The target was a MarR family winged helix-turn-helix transcriptional regulator from Rhodococcus, possibly a single domain of it: MQLLDIHHRLGLEHRTLTRTIDSALRRHGLTHAKFEILDALVSATTAMAIVPLATKLQRHWTTTSSTVERLEAQGLVTRNKNPDNRRQSLVETTARGRAVYSAAQQSLLTLIESP

The starting binder was a 118-residue nanobody (VHH): QVQLVESGGGLVQAGGSLRLSCAASRSTIRDFVIGWYRQAPGKQRELVADIDSNGRTGYADSVKGRFTIARDNAKNTAYLQMNSLKPEDTAVYYCNALNENNVDEELWGQGTQVTVSS

Predicted starting complex, target first:
Amino acid sequence: MQLLDIHHRLGLEHRTLTRTIDSALRRHGLTHAKFEILDALVSATTAMAIVPLATKLQRHWTTTSSTVERLEAQGLVTRNKNPDNRRQSLVETTARGRAVYSAAQQSLLTLIESP
Amino acid sequence: QVQLVESGGGLVQAGGSLRLSCAASRSTIRDFVIGWYRQAPGKQRELVADIDSNGRTGYADSVKGRFTIARDNAKNTAYLQMNSLKPEDTAVYYCNALNENNVDEELWGQGTQVTVSS
Repeated sequence: MQLLDIHHRLGLEHRTLTRTIDSALRRHGLTHAKFEILDALVSATTAMAIVPLATKLQRHWTTTSSTVERLEAQGLVTRNKNPDNRRQSLVETTARGRAVYSAAQQSLLTLIESP
Repeated sequence: QVQLVESGGGLVQAGGSLRLSCAASRSTIRDFVIGWYRQAPGKQRELVADIDSNGRTGYADSVKGRFTIARDNAKNTAYLQMNSLKPEDTAVYYCNALNENNVDEELWGQGTQVTVSS
């Protein structure tokens, strides 16, 4: 009885939070998936190949590759060939990508501080 | 209005050099990310090089070691030094400025043609 009530409340809070986060990210041209990739790349401080990046995010590499492709189209990341393995691409943030990431991160921090 | 003005494009032989300039009018570039983009006919616009307000630079693989981006905040100008030019570098080059403190503030130049002949 109490466990079902707690589970329901967590579900309502989760959906509300997800909606709020998505709205804040959308203002910056980002989805949750795009933001996660930018966050991982900024945290890594080095270029990452697709498979290690996907592993870090606990996502399938094809989904990660597709999201990286969309980020590259926005000019937020670059993909360059690994000089030690030309069949592998390394992903890195651009200066624009870091600026957009910082603005998005600040928007999310403002939500935490607001209510 | 505030504008970015590119200069320094033109026709050059393969192996030659050009220096592109991007000057901002009526606004400082101090807090801006400056990027050079290029677009060849039938292709998508691509990032060539960028530099943030702290001077951190990035380059596309196709230009690393040949191109150098720099900024001179006192002159309100950014530069792209292009050495060892190849025919595949032929494109319209665009300067872009993005305000790091307000990413909704973005400026584009009108573009300058670079043509590299064999």

The site centred on a target helix carrying Ala95, Arg96, Arg98, Ala99 and Ala103. It extended across the loop residue Thr94 to strands carrying Thr78, Asn80, Lys81 and Thr93. The nanobody met it with all three CDRs and part of its framework.

Numbering runs sequentially along each chain, without an antibody scheme. Both chains have interface residues numbered 96 and 98, so from here on target residues are labelled as such and the rest belong to the nanobody. All structures and outcomes were computed, not measured in an experiment. Each trial was built on, and compared with, the best design so far, called the working design.

## Trial 1: position 98

This trial put phenylalanine in place of Leu98, a CDR3 residue that packed against target Arg96. The mutation was predicted to leave affinity about the same, and it was not kept.

The ring still lay against target Arg96 and also reached target Ala99. However, Tyr37 lost its hydrogen bond to target Arg96, and Val103 came away from target Ala103. The gain and losses may have cancelled.

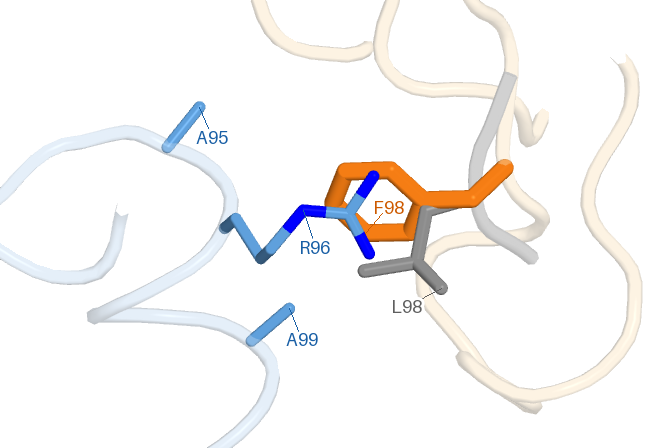
Phenylalanine in place of Leu98 beside target Ala95, Arg96 and Ala99, with the old side chain gray, the new one orange and the target's residues blue. Throughout, dashed lines are the polar contacts of just the one model drawn; the text follows the consensus of the predictions, so the two can differ.

## Trial 2: position 50

Serine went in place of Asp50 in CDR2, which sat against target Ala95 and hydrogen-bonded to its backbone. Modelled with the target, the variant appeared to be a far weaker binder and was dropped.

It had no reliable docked arrangement. Exposed backbone NH groups at the start of a helix suit a carboxylate well, and serine, shorter and uncharged, probably could not fill that role.

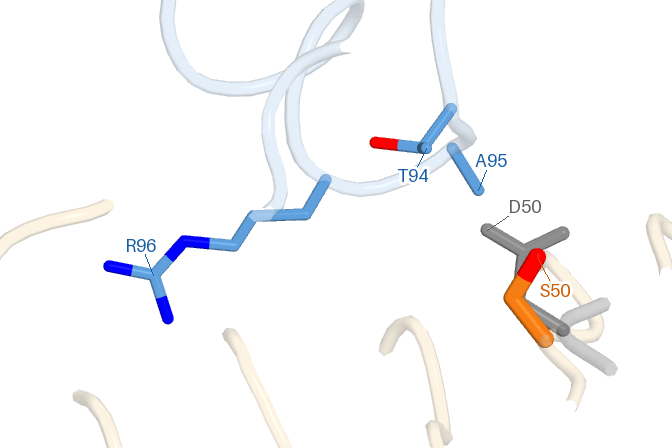
Serine in place of Asp50, with target Thr94, Ala95 and Arg96.

## Trial 3: position 98

Next came valine in place of Leu98, the side chain resting on target Arg96. Predicted binding fell far below that of the working design, so leucine stayed.

The complex could not be modelled with confidence. Valine is hydrophobic too, but it is shorter and branches next to the backbone, so it may have failed to reach the arginine.

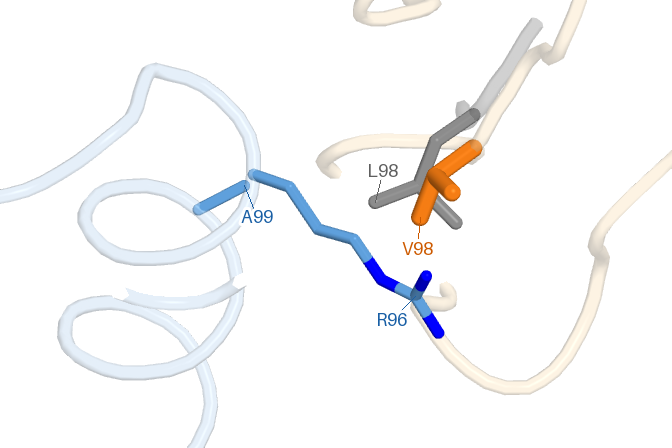
Valine in place of Leu98, with target Arg96 and Ala99.

## Trial 4: positions 96 and 106

Two CDR3 mutations came together: aspartate in place of Asn96 and tyrosine in place of Glu106. Asn96 had hydrogen-bonded to target Arg96, and Glu106 had formed a salt bridge with it. The pair sharply reduced predicted affinity and was discarded.

No trustworthy pose emerged. Moving the negative charge to position 96 apparently did not replace the original arrangement around the arginine, though either mutation could have been responsible.

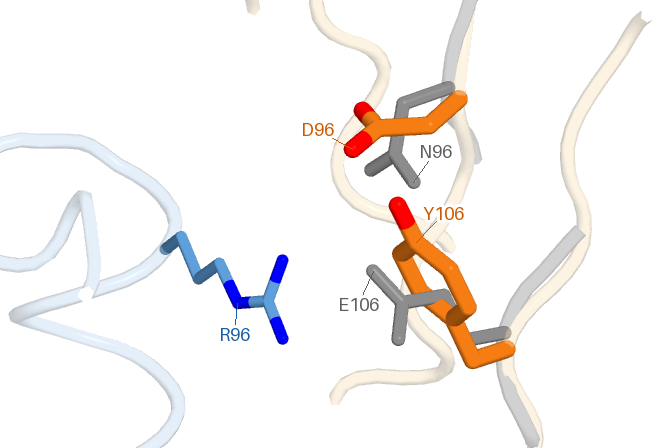
Aspartate in place of Asn96 and tyrosine in place of Glu106, with target Arg96.

## Trial 5: positions 50 and 98

This variant had alanine in place of Asp50 and serine in place of Leu98, residues that had contacted target Ala95 and Arg96 respectively. In the model it looked like a much weaker binder, and it was set aside.

Its placement on the target was uncertain. Alanine cannot make a side-chain hydrogen bond and serine offers little packing surface. Shortening either residue alone had already been costly, so both may have contributed.

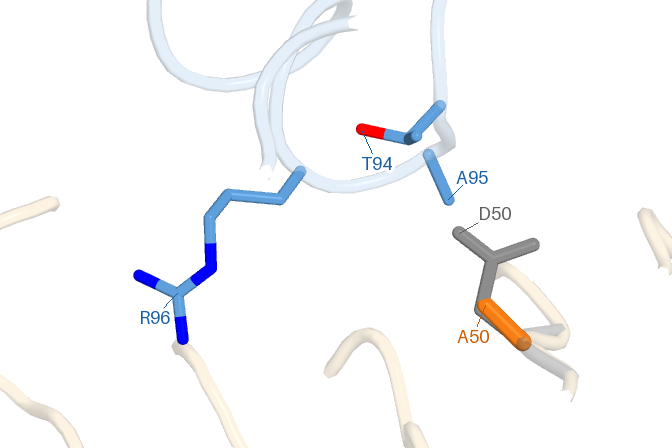
Alanine in place of Asp50, overlaid on the working design's pose, with target Thr94, Ala95 and Arg96.

## Trial 6: position 33

Methionine was tried in place of Val33, a CDR1 residue in contact with target Ala95. The variant's computed binding trailed the working design badly, and valine remained.

There was no dependable pose to inspect. Valine against alanine suggests a close fit, which may have left no room for a longer side chain.

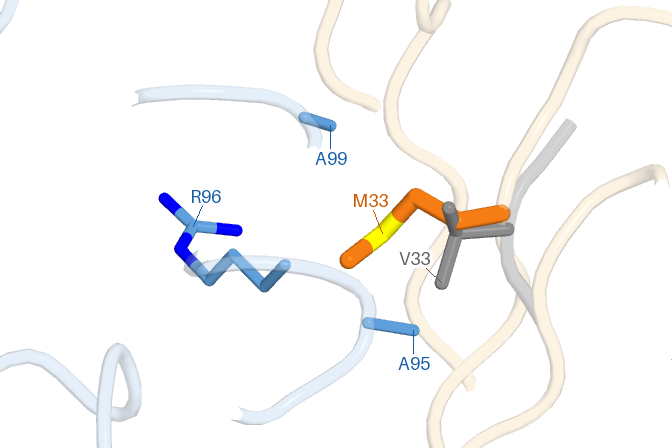
Methionine in place of Val33, with target Ala95, Arg96 and Ala99.

## Trial 7: positions 52 and 106

Serine went in place of Asp52 in CDR2, and tyrosine in place of Glu106. The old residues had formed salt bridges with target Arg98 and Arg96 respectively. The mutations were predicted to compromise affinity severely and were not kept.

Docking was again unreliable. Each arginine was deprived of its acidic partner, a plausible cause, although the two effects could not be separated.

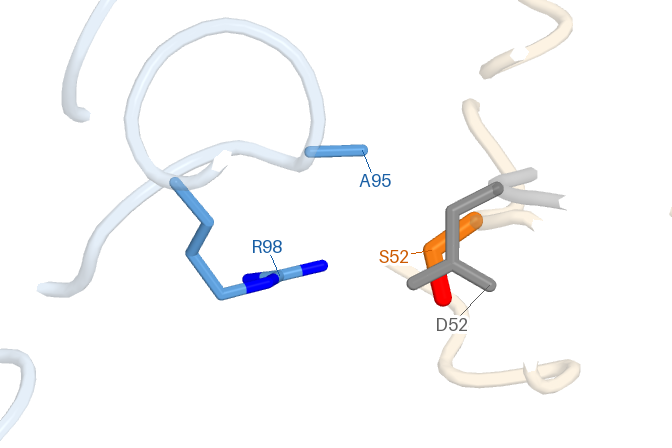
Serine in place of Asp52, with target Ala95 and Arg98.

## Trial 8: position 106

A single mutation put tryptophan in place of Glu106, the salt-bridge partner of target Arg96. The modelled variant came out as a weaker binder and was dropped.

Tryptophan only grazed target Arg96, and both Tyr37 and Asn96 lost their hydrogen bonds to that residue. Aromatic rings can stack with arginine, but here an acid seemed more useful, perhaps because it held the arginine where its other partners could reach it.

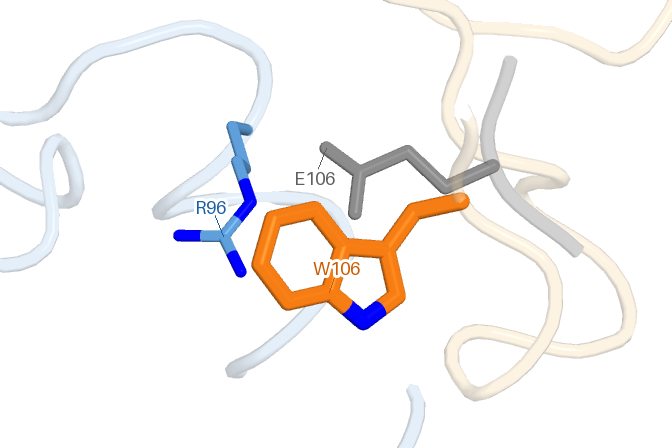
Tryptophan in place of Glu106, with target Arg96.

## Trial 9: position 59

This trial put tryptophan in place of Tyr59, a CDR2 residue that just brushed target Asn80. Its predicted binding outperformed the working design, and Trp59 was carried forward.

The new ring made only glancing contact with target Thr78 and Asn80. Asp50 gained a hydrogen bond to the backbone of target Arg96, while Tyr37 lost its bond to that arginine and Asp61 lost its bond to the backbone of target Lys81. The benefit may have come from a small reseating of the nanobody, but the contacts did not clearly explain it.

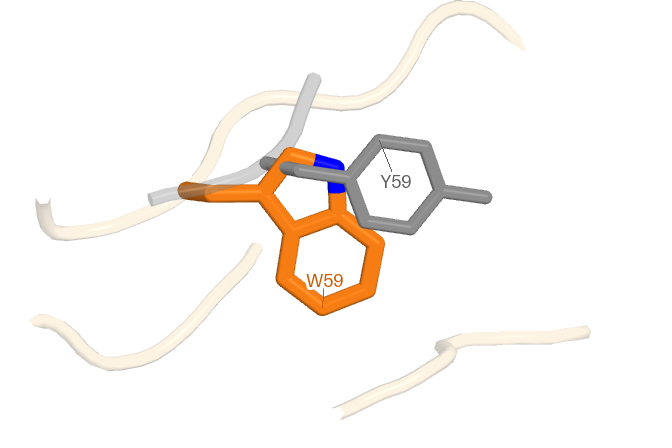
Tryptophan in place of Tyr59, with no target residue near enough to be drawn.

## Trial 10: positions 54 and 106

Glutamate went in place of Asn54, a CDR2 residue with no consistent target contact, and aspartate in place of Glu106, which paired with target Arg96. Together they raised predicted affinity, and both joined the working design.

Asp106 preserved the salt bridge, while Glu54 found no stable partner. A shorter acid might have held the arginine more firmly, or the added negative charge might have suited this basic patch. Neither mutation was tested alone, so the credit could not be assigned.

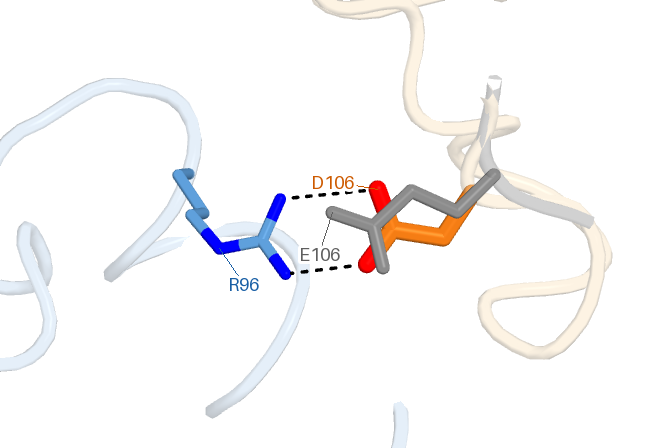
Aspartate in place of Glu106, with target Arg96.

## Trial 11: position 101

Arginine was tried in place of Asn101, a CDR3 residue without any lasting contact with the target. As modelled, the variant seemed neither a stronger nor a weaker binder, so asparagine stayed.

The arginine did not engage the target either. It probably lay too far from the interface for its size or charge to matter.

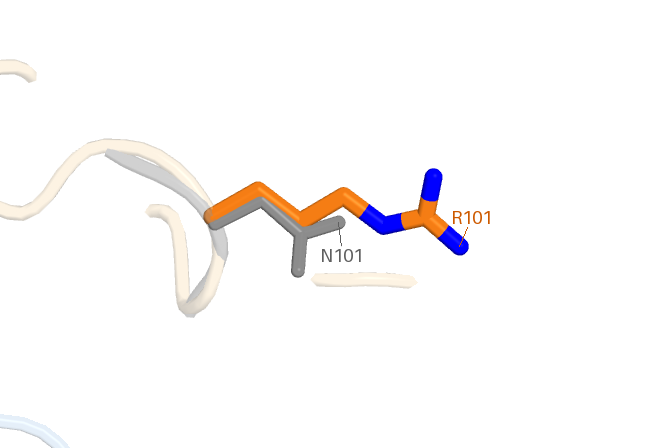
Arginine in place of Asn101, with no target residue within drawing range.

## Trial 12: position 56

Tyrosine went in place of Arg56 in CDR2, which packed against target Arg98 despite their shared positive charge. Computed binding fell short of the working design, and Arg56 was retained.

Tyrosine made only marginal contact with target Ala95 and Arg98. Arginines can stack on one another, especially with an acid such as Asp52 nearby, and losing that packing seemingly cost more than relieving the repulsion gained.

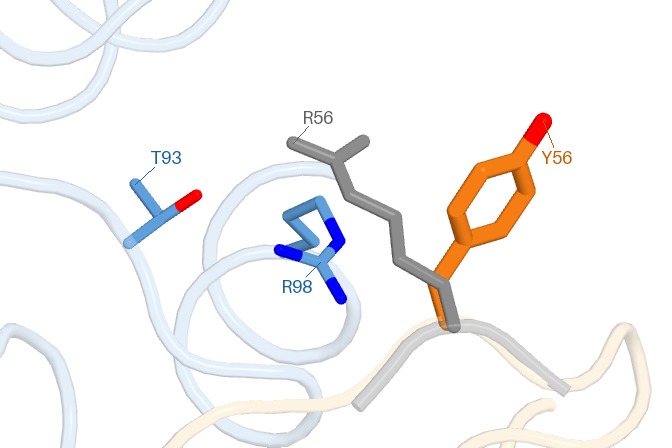
Tyrosine in place of Arg56, with target Thr93 and Arg98.

## Trial 13: position 96

This trial put arginine in place of the nanobody's Asn96, which hydrogen-bonded to target Arg96. The mutation cut predicted affinity heavily and was discarded.

The new side chain packed against target Arg96, as Val33 now did too, but the hydrogen bond was gone and two positive charges sat close together. Unlike at position 56, the pairing of arginines came at the expense of a polar partner, which probably explained the loss.

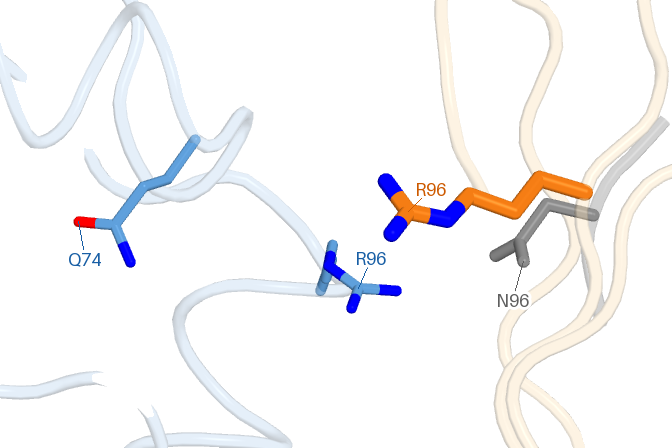
Arginine in place of the nanobody's Asn96, with target Gln74 and Arg96.

## Trial 14: position 58

Serine went in place of Gly58, a CDR2 residue that had no regular contact with the target. Modelled in the complex, the variant appeared to be a stronger binder and became the working design.

Ser58 settled against target Thr94, and Asp61 regained its hydrogen bond to the backbone of target Lys81. The small side chain likely filled a gap, and it may also have steadied the backbone, since glycine is unusually flexible.

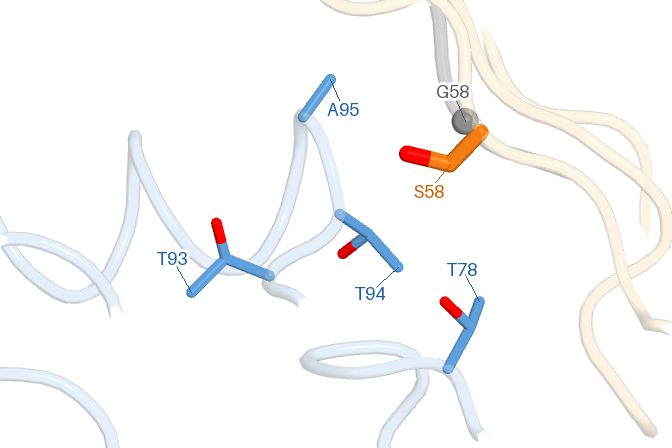
Serine in place of Gly58, with target Thr78, Thr93, Thr94 and Ala95.

## Trial 15: positions 51 and 98

This variant had valine in place of Ile51, a CDR2 residue lightly touching target Ala95, and methionine in place of Leu98, which lay against target Arg96. Its predicted binding roughly matched the working design, and neither mutation was adopted.

Val51 kept the same light touch. Met98 stayed against target Arg96 and also reached target Val100. As with phenylalanine, a long hydrophobic side chain seemed acceptable here, though the additional contact brought no evident gain.

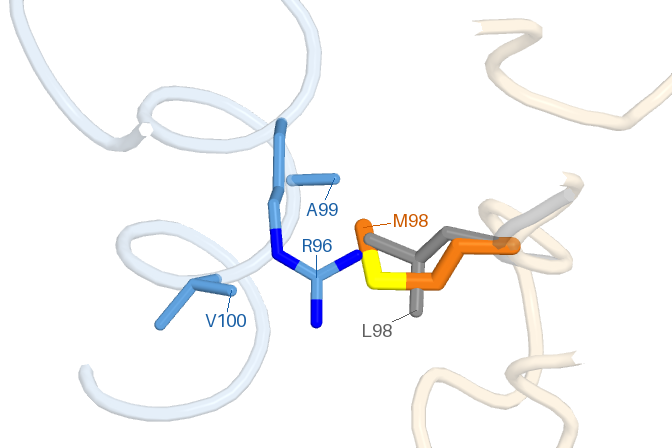
Methionine in place of Leu98, with target Arg96, Ala99 and Val100.

## Trial 16: positions 52 and 96

Leucine went in place of Asp52, the salt-bridge partner of target Arg98, and tyrosine in place of Asn96, which hydrogen-bonded to target Arg96. The mutations were predicted to weaken affinity greatly and were not kept.

No convincing complex was obtained. Leucine resembles aspartate in shape but lacks its charge, and tyrosine may have been too bulky for the asparagine's place. Either could have accounted for the result.

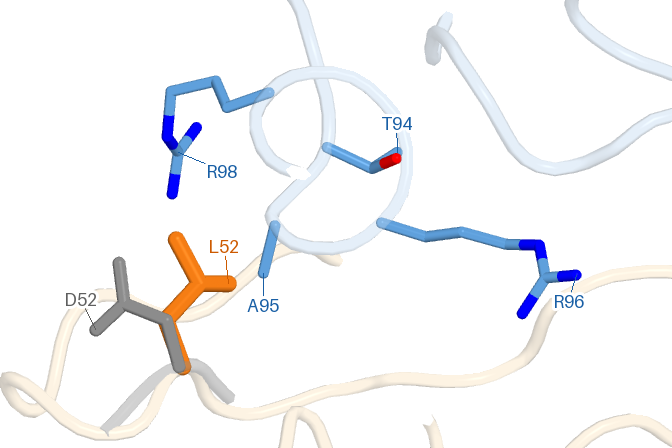
Leucine in place of Asp52, overlaid on the working design's pose, with target Thr94, Ala95, Arg96 and Arg98.

## Trial 17: positions 98 and 106

Glycine went in place of Leu98, which packed against target Arg96, and asparagine in place of Asp106, which formed a salt bridge with it. The modelled variant looked like a far weaker binder and was dropped.

Both new residues scarcely met target Arg96, and the nanobody shifted. Val33 moved from target Ala95 to target Arg96, Thr57 hydrogen-bonded through its backbone to target Arg98, and Ser58 bonded to the backbone of target Ala95. Asp52 lost its salt bridge, and Arg56 no longer held its charge near target Arg98. Removing both packing and charge around one arginine probably released the original pose, and the new contacts did not compensate.

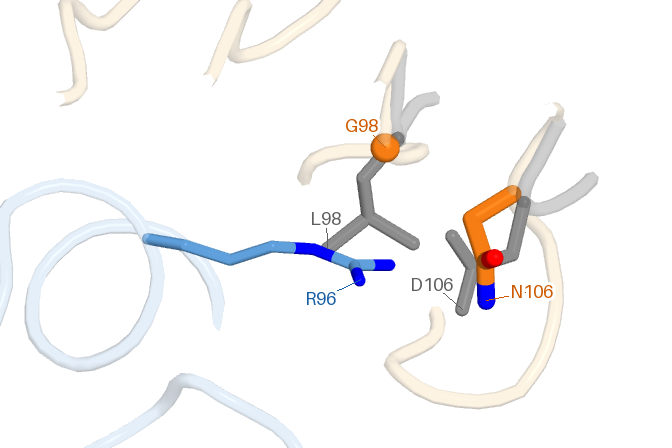
Glycine in place of Leu98 and asparagine in place of Asp106, with target Arg96 and the earlier binder overlaid on the variant's pose.

## The resulting design

The best design overall came from trial 14: QVQLVESGGGLVQAGGSLRLSCAASRSTIRDFVIGWYRQAPGKQRELVADIDSEGRTSWADSVKGRFTIARDNAKNTAYLQMNSLKPEDTAVYYCNALNENNVDEDLWGQGTQVTVSS

It carried glutamate in place of Asn54, serine in place of Gly58, tryptophan in place of Tyr59 and aspartate in place of Glu106. It was predicted to bind far better than the starting nanobody, with a confidently modelled interface.

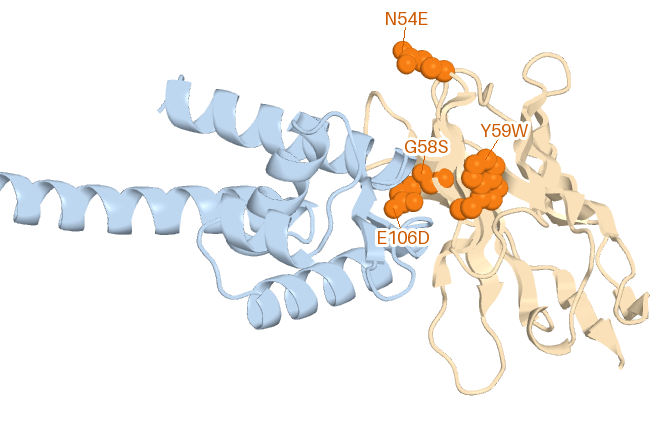
The whole final complex, with the target pale blue, the binder pale orange and the side chains that differ from the start shown as orange spheres.

## What this target wants from a binder

The predictions favored surrounding target Arg96 with an acid at position 106, a hydrogen-bonding asparagine at 96 and a hydrophobic side chain at 98. Leucine or phenylalanine served at 98, as did methionine alongside a second mutation. Target Arg98 was best met by the packing of Arg56 and a salt bridge from Asp52, although Asp52 was only ever replaced in double mutants.

Around target Thr94 and Ala95, the models favored Asp50 bonding to the helix backbone, a compact valine at 33 and a serine at 58. Leu47 against target Thr94, Asp61 at target Asn80 and Lys81, and Val103 against target Ala99 and Ala103 completed the interface but were never varied. Trp59 helped for unclear reasons, and Glu54 was never separated from Asp106.

The predictions argued against removing the interface acids, shortening residue 98, lengthening residue 33, putting a positive charge at 96, or trading Arg56 for tyrosine merely to avoid like charges. They favored keeping the partners of both target arginines and making modest changes around them.